Interviewer: The target is a bacterial PemK/MazF family toxin from a type II toxin-antitoxin system: MTTEPGQVYLVDLGLAAKIRPMVVVSRKDANAPRALAVCAPMTTASRGSRYEIPVGRPGFLREQSFVNLQGLQSIQYHELKRMIGRLPDKEMQEVRRGLEWVFGLAGAKA

The starting nanobody, numbered sequentially along its chain, is: QWQLVESGGGLVQAGGSLRLSCTASGFTGRIYEMGWYRQTAGNEREWVAAILDSGSIRYADSVKGRFTISRDNAKNTVYLQMNSLKPEDTAVYYCAALVDVDYDDYLLREYWGQGTPVTVSS

Here is the predicted structure of the unmutated complex.
Amino acid sequence: MTTEPGQVYLVDLGLAAKIRPMVVVSRKDANAPRALAVCAPMTTASRGSRYEIPVGRPGFLREQSFVNLQGLQSIQYHELKRMIGRLPDKEMQEVRRGLEWVFGLAGAKA
Amino acid sequence: QWQLVESGGGLVQAGGSLRLSCTASGFTGRIYEMGWYRQTAGNEREWVAAILDSGSIRYADSVKGRFTISRDNAKNTVYLQMNSLKPEDTAVYYCAALVDVDYDDYLLREYWGQGTPVTVSS
Repeated sequence: MTTEPGQVYLVDLGLAAKIRPMVVVSRKDANAPRALAVCAPMTTASRGSRYEIPVGRPGFLREQSFVNLQGLQSIQYHELKRMIGRLPDKEMQEVRRGLEWVFGLAGAKA
Repeated sequence: QWQLVESGGGLVQAGGSLRLSCTASGFTGRIYEMGWYRQTAGNEREWVAAILDSGSIRYADSVKGRFTISRDNAKNTVYLQMNSLKPEDTAVYYCAALVDVDYDDYLLREYWGQGTPVTVSS
């Protein structure tokens, strides 16, 4: 299995059988050494911070949504239940800029 | 308390059609999605189709063009119209619902019906 950035999956984390949509933010790599993708959860709640990236209302989500970069985590491929959609390139550019800020990367100009 | 009840399964000849129904009752939470899965013996359940509360519809590639999901909100019922059936469609068909646990976080819980058997003879 090879994931691509911007893919949105329903993820089952096994905790009380709860499921949530998460977006893949890690690069595509057909030769990745582990069966893992780095993902951020989607939410309807914003605290008005730079951690919450607005993504509008994609058709595969119920309402106006945000990517919560503070919830970044590694997801095993078997926890990815079903792909439900993909974020457009414009929103993914903002997600990437947000990650640069989150990690304090010196090249982040925006 | 609340439940999902499937109906409409049975035996049909290849090339035939069946219509499955799933009626939800007793719901107290907001439904994010209703859909259909299927399972053959010794395998994991395979997703087939889904309809979101917004009305958006998705299908697995293996059934596109042959199966149609629809909803009657007045009856709280979701249908799966299965046309051009093949022996490979033989399975137990399960209705599933994703229901809010925590609205703010898109936290969902999955609920299942008991299943309705479909046999497609060659």

Designer: All structures and binding effects here are computed rather than measured, so they may be mistaken.

Interviewer: What does Y103W/R109Y do in the binder's CDR3?

Designer: Predicted affinity decreases. Y109 rests against target K18, removing a like-charge pairing but losing a hydrogen bond to target A16. W103 gives up the tyrosine's contacts with target R62 and E63. Either substitution could be responsible.

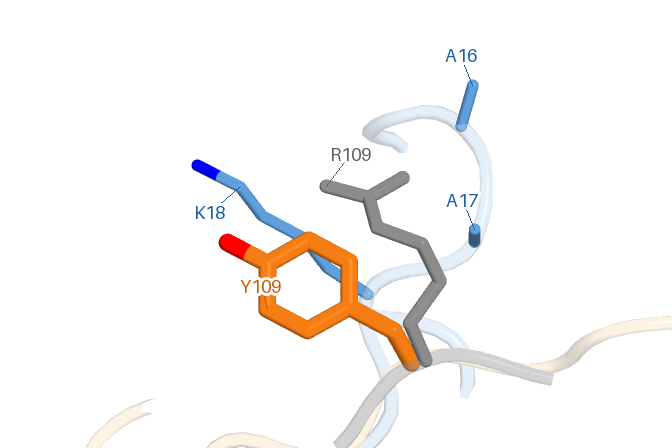
R109Y near target A16, A17 and K18, with the old side chain gray, the new orange and target residues blue. Each close-up shows one of several predicted models, with close polar atoms joined by dashes; the description keeps to bonds found in a majority of the models.

Interviewer: And D105E/Y106R, in the same loop?

Designer: The pair is predicted to bind better and becomes the parent. The longer E105 reaches target R20 for a salt bridge. R106 keeps much of the tyrosine's packing, adds hydrogen bonds and pairs with target E63. Both charges look well matched, though their contributions aren't separated.

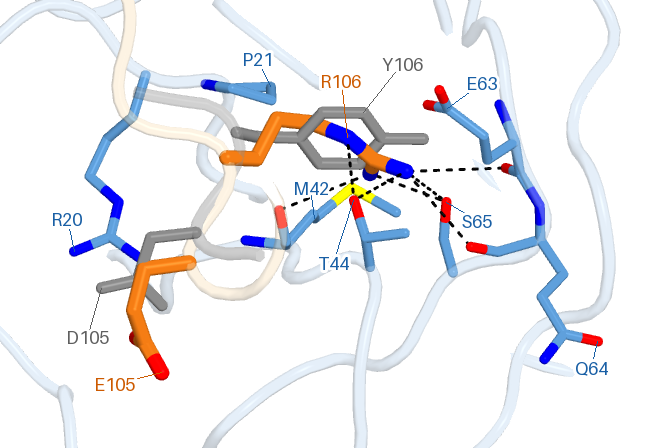
D105E/Y106R among target R20, P21, M42, T44 and E63 to S65.

Interviewer: What about L108D, further along CDR3?

Designer: It is expected to hurt badly. L108 lies against target I19, their backbones hydrogen-bonded, whereas the aspartate variant has no reliably modelled placement. A charge probably suits this hydrophobic spot poorly.

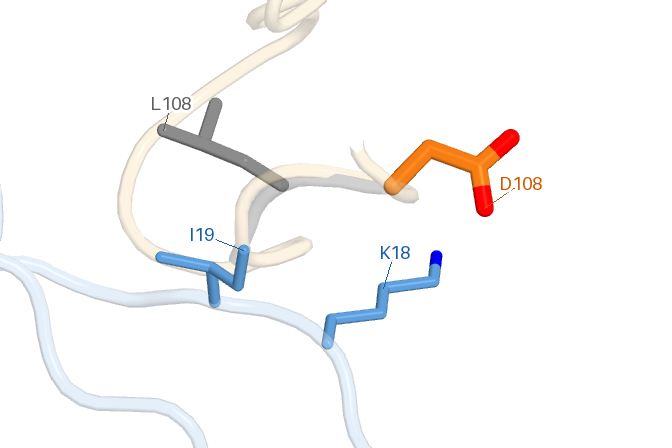
L108D beside target K18 and I19.

Interviewer: And L107E, next door?

Designer: Predicted affinity decreases sharply. Packing against target R20 gives way to a salt bridge with target K18, while binder D100 loses its bridge to target R62. The new ion pair apparently cannot repay those losses.

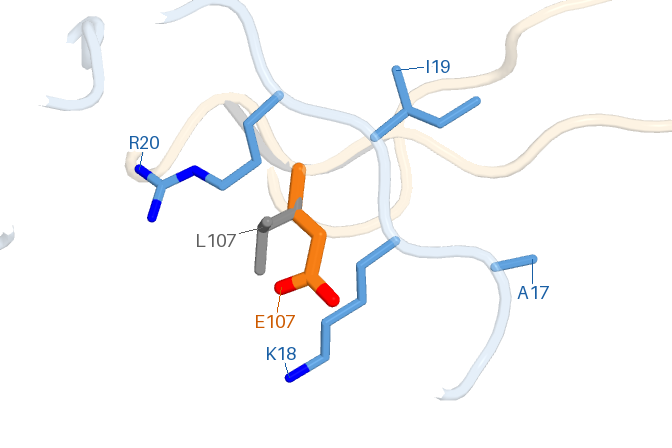
L107E alongside target A17 to R20.

Interviewer: How does L52V/R106V, spanning CDR2 and CDR3, fare?

Designer: It is predicted to bind far more weakly. V106 retains packing but cannot make arginine's hydrogen bonds or its bridge to target E63. The shorter V52 only grazes target L61. Both losses may matter.

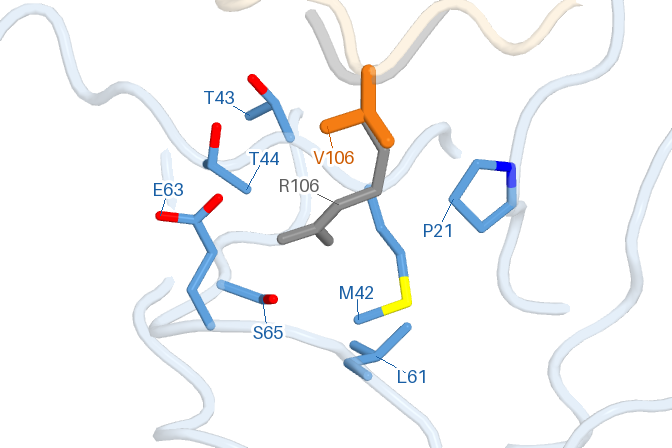
R106V amid target P21, M42 to T44, L61, E63 and S65.

Interviewer: What happens with S54V/R58L in CDR2?

Designer: Predicted affinity increases, and both substitutions carry forward. Serine had no lasting contact, while V54 nestles against target F60, L61 and R62. L58 touches target I84, as arginine did. Added hydrophobic contact plausibly helps, but neither substitution is tested alone.

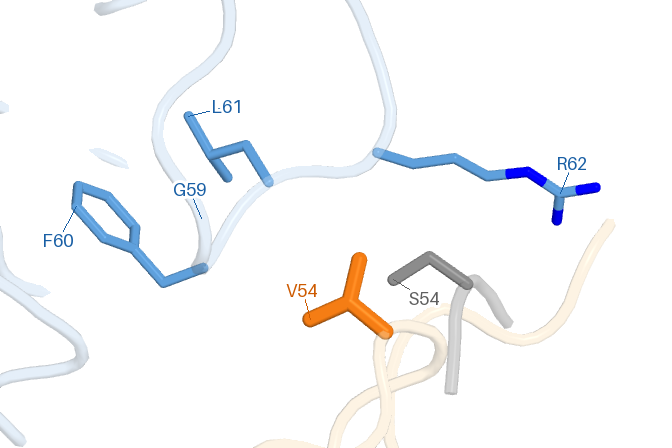
S54V by target G59 to R62.

Interviewer: And V54E/L108I, across CDR2 and CDR3?

Designer: That is predicted to bind much worse. I108 preserves leucine's contacts, but E54 loses target F60 and L61, and binder L52 and L58 leave target I84. Placing a charge by that hydrophobic patch is the likelier cause, though unproven.

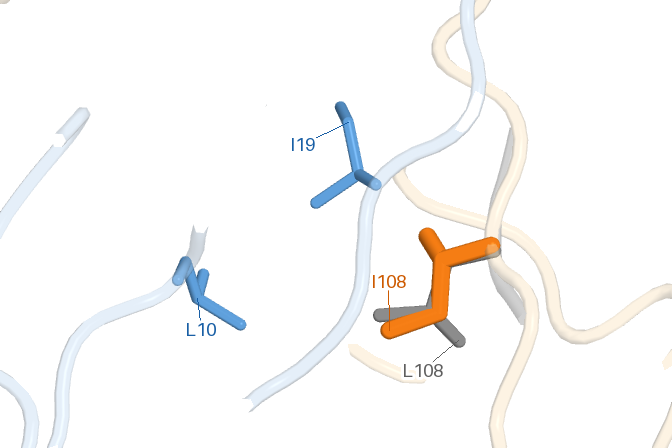
L108I near target L10 and I19.

Interviewer: What about V54Y/L98D, in the same loops?

Designer: Predicted affinity decreases steeply. Y54 keeps valine's contacts and hydrogen-bonds to the backbone of target F60. D98 trades packing against target I19 for a salt bridge with target R82. Lost hydrophobic cover could explain it, as could tyrosine's bulk.

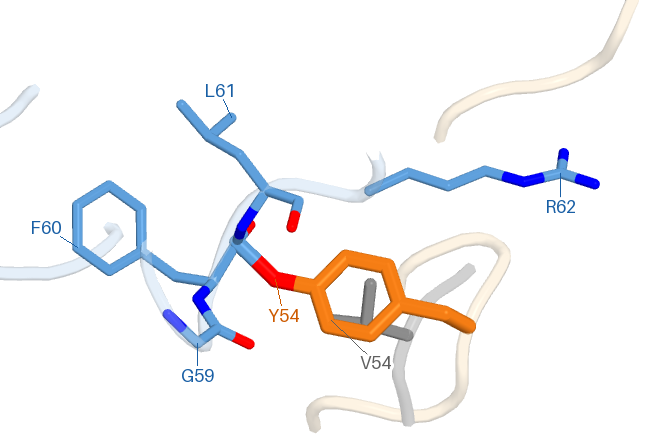
V54Y next to target G59 to R62.

Interviewer: And A50E in CDR2?

Designer: It is expected to hurt. Alanine scarcely reaches target R82, while glutamate forms a salt bridge with it. The contacts don't explain the result; stripping water from the carboxylate may cost more than the bridge returns.

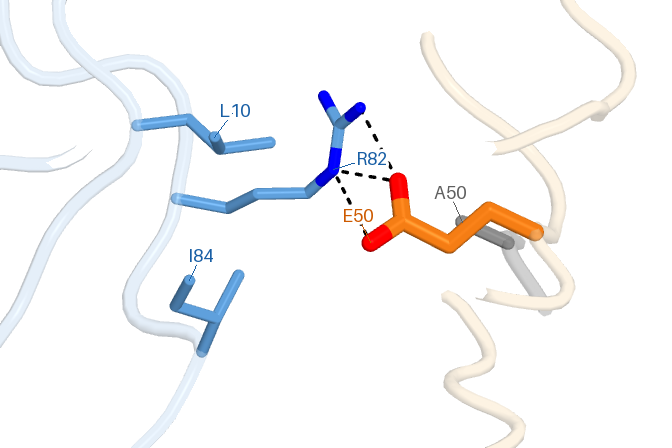
A50E with target L10, R82 and I84.

Interviewer: Back in CDR3, what does L108T do?

Designer: Predicted affinity is about unchanged, so the parent stays. Threonine keeps the backbone pairing with target I19 and replaces leucine's packing with another hydrogen bond to it, which may compensate.

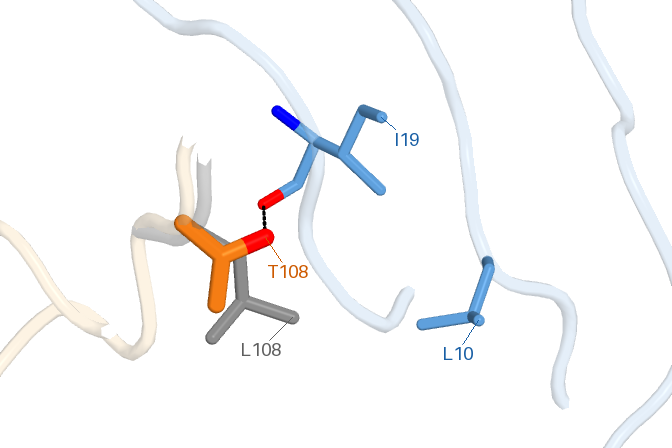
L108T beside target L10 and I19.

Interviewer: And L108Y?

Designer: This variant is predicted to bind more tightly and becomes the parent. Tyrosine preserves both contacts with target I19 and extends to target L10 and P21. Binder L98 now touches that L10 too. The broad ring seems to cover this hydrophobic surface more fully.

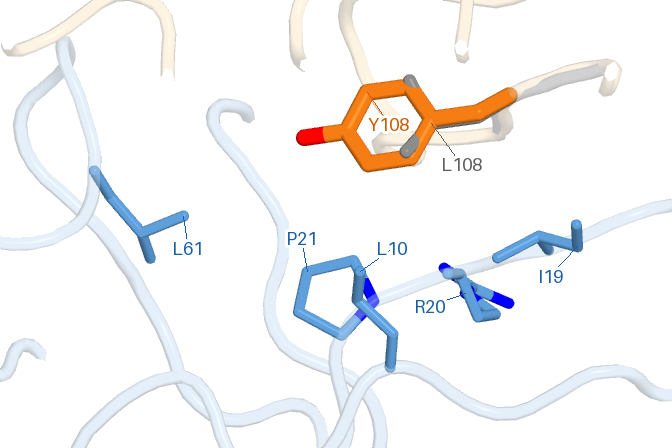
L108Y among target L10, I19, R20, P21 and L61.

Interviewer: What comes of D104N, also in CDR3?

Designer: Predicted binding hardly moves, and D104 stays. This residue hydrogen-bonds to target T44 and A45 through its backbone, which may be why its charge is dispensable. Asparagine loses the A45 bond but keeps the rest.

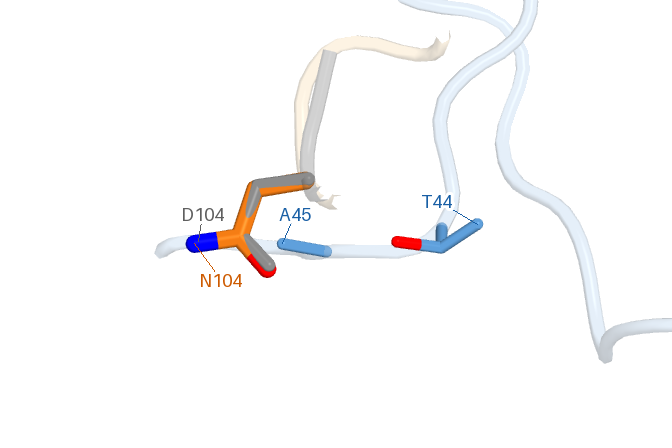
D104N by target T44 and A45.

Interviewer: What does the trial of E33W in CDR1 show?

Designer: A large decrease in predicted affinity. Tryptophan lies against target L10 and R82 but sacrifices the salt bridge to the latter, and binder Y37 loses its hydrogen bond to target K81. Bulk seems a poor replacement for that charge pairing.

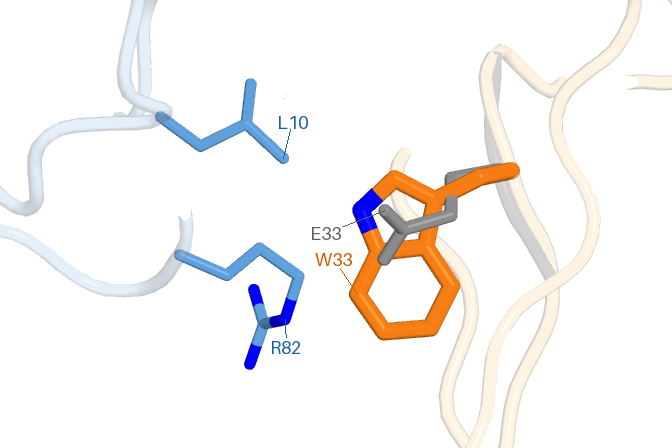
E33W near target L10 and R82.

Interviewer: And E33R/D53A, across CDR1 and CDR2?

Designer: It is predicted to bind far worse. R33 removes the same bridge and carries the same charge as target R82. Binder D53 only brushed target R62, so position 33 is the stronger suspect, consistent with the tryptophan trial.

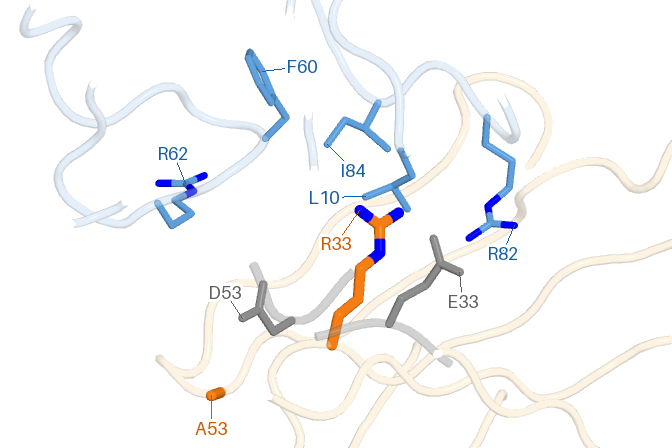
E33R/D53A with target L10, F60, R62, R82 and I84.

Interviewer: How about E110W, late in CDR3?

Designer: The design is predicted to bind more weakly. Tryptophan still touches target I19 but cannot form glutamate's salt bridge with target K81. Binder Y37 also loses hydrogen bonds to target K81 and R82, suggesting this basic patch needs polar partners.

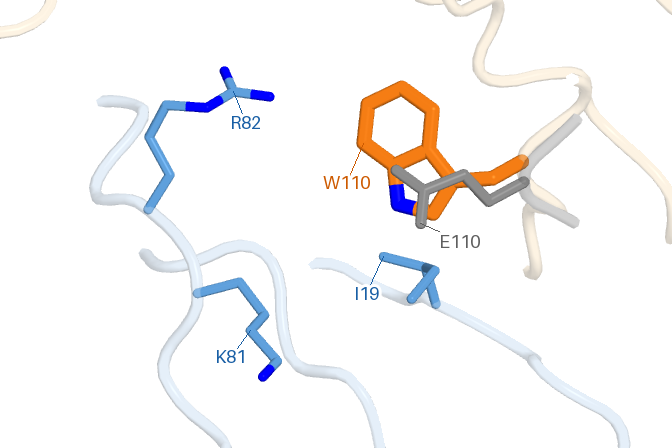
E110W beside target I19, K81 and R82.

Interviewer: And Y32V in CDR1?

Designer: It is expected to make little difference, and Y32 is kept. Valine loses tyrosine's packing against target L10 and L61 and its hydrogen bond to target F60. The contacts don't explain why that is tolerated.

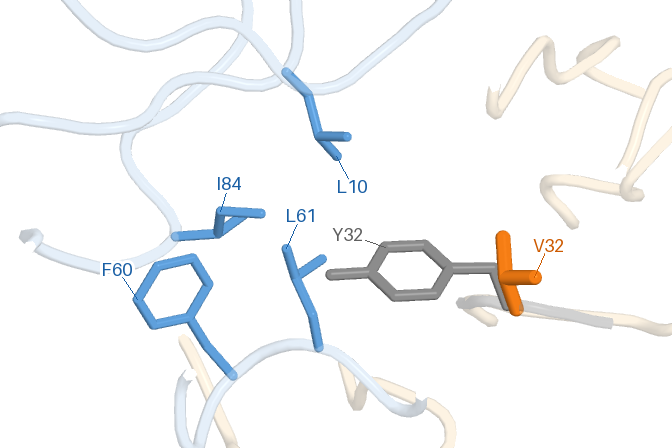
Y32V near target L10, F60, L61 and I84.

Interviewer: What about V54L/R106D, in CDR2 and CDR3?

Designer: Predicted affinity decreases greatly. L54 keeps valine's contacts, while D106 loses hydrogen bonds to the backbone of target T43 and E63, and binder Y103 loses target T44 and E63. A short acid near that glutamate is the likelier problem, although the substitutions aren't separated.

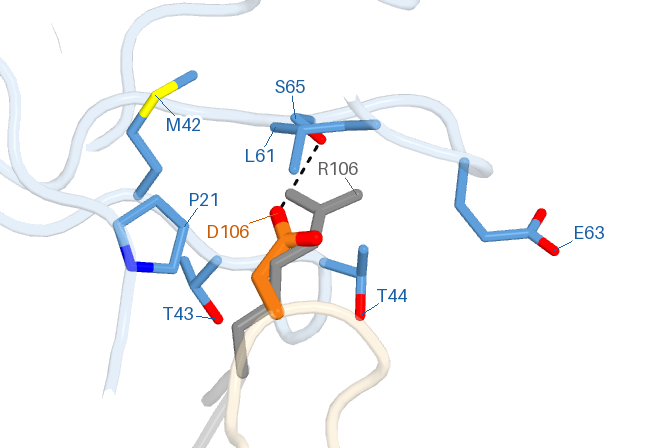
R106D amid target P21, M42 to T44, L61, E63 and S65.

Interviewer: And L98N/Y108R, both in CDR3?

Designer: The pair is expected to hurt severely, and no dependable complex emerges. Both original side chains cover target L10 and I19, so polar replacements probably leave that hydrophobic surface without a suitable partner.

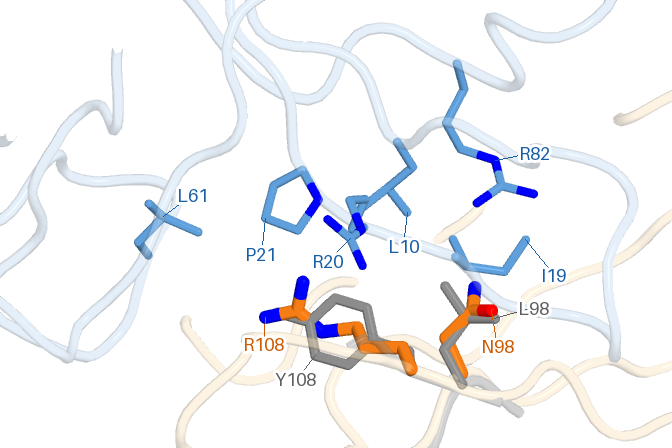
L98N/Y108R among target L10, I19 to P21, L61 and R82.

Interviewer: Which design comes out best overall?

Designer: The one carrying S54V/R58L/D105E/Y106R/L108Y, with a confidently modelled interface. It is predicted to bind far better than the start: QWQLVESGGGLVQAGGSLRLSCTASGFTGRIYEMGWYRQTAGNEREWVAAILDVGSILYADSVKGRFTISRDNAKNTVYLQMNSLKPEDTAVYYCAALVDVDYDERLYREYWGQGTPVTVSS

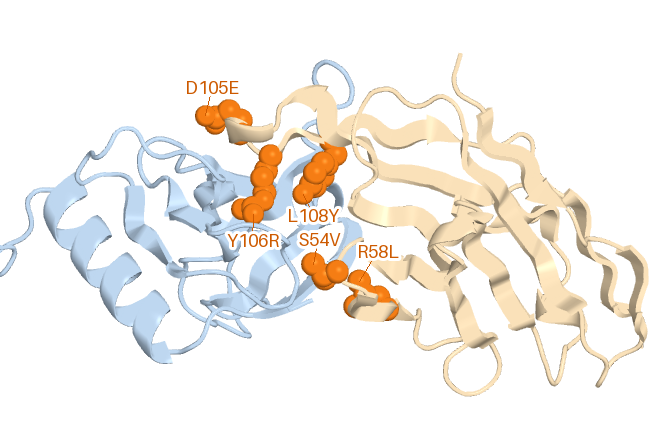
The final complex, with the target pale blue, the binder pale orange and substituted side chains as orange spheres.

Interviewer: So what does this target want from a binder?

Designer: The predictions favor hydrophobic cover with well-placed charges. Target L10, I19 and P21 suit tyrosine at binder position 108, supported by L98. Target F60, L61 and I84 appear to suit nonpolar side chains at binder positions 54 and 58. Binder E33, E105 and E110 pair with target R82, R20 and K81 respectively, while position 106 favors arginine, a long donor that reaches the target's backbone. Binder positions 32 and 104 each tolerate the one replacement tried.

The predictions argue against acids at binder positions 50, 107 and 108, and against trading E33 or E110 for bulk. Paired substitutions also cast doubt on acids at 54 and 106 and polar residues at 98. A new salt bridge alone is no assurance of better predicted binding.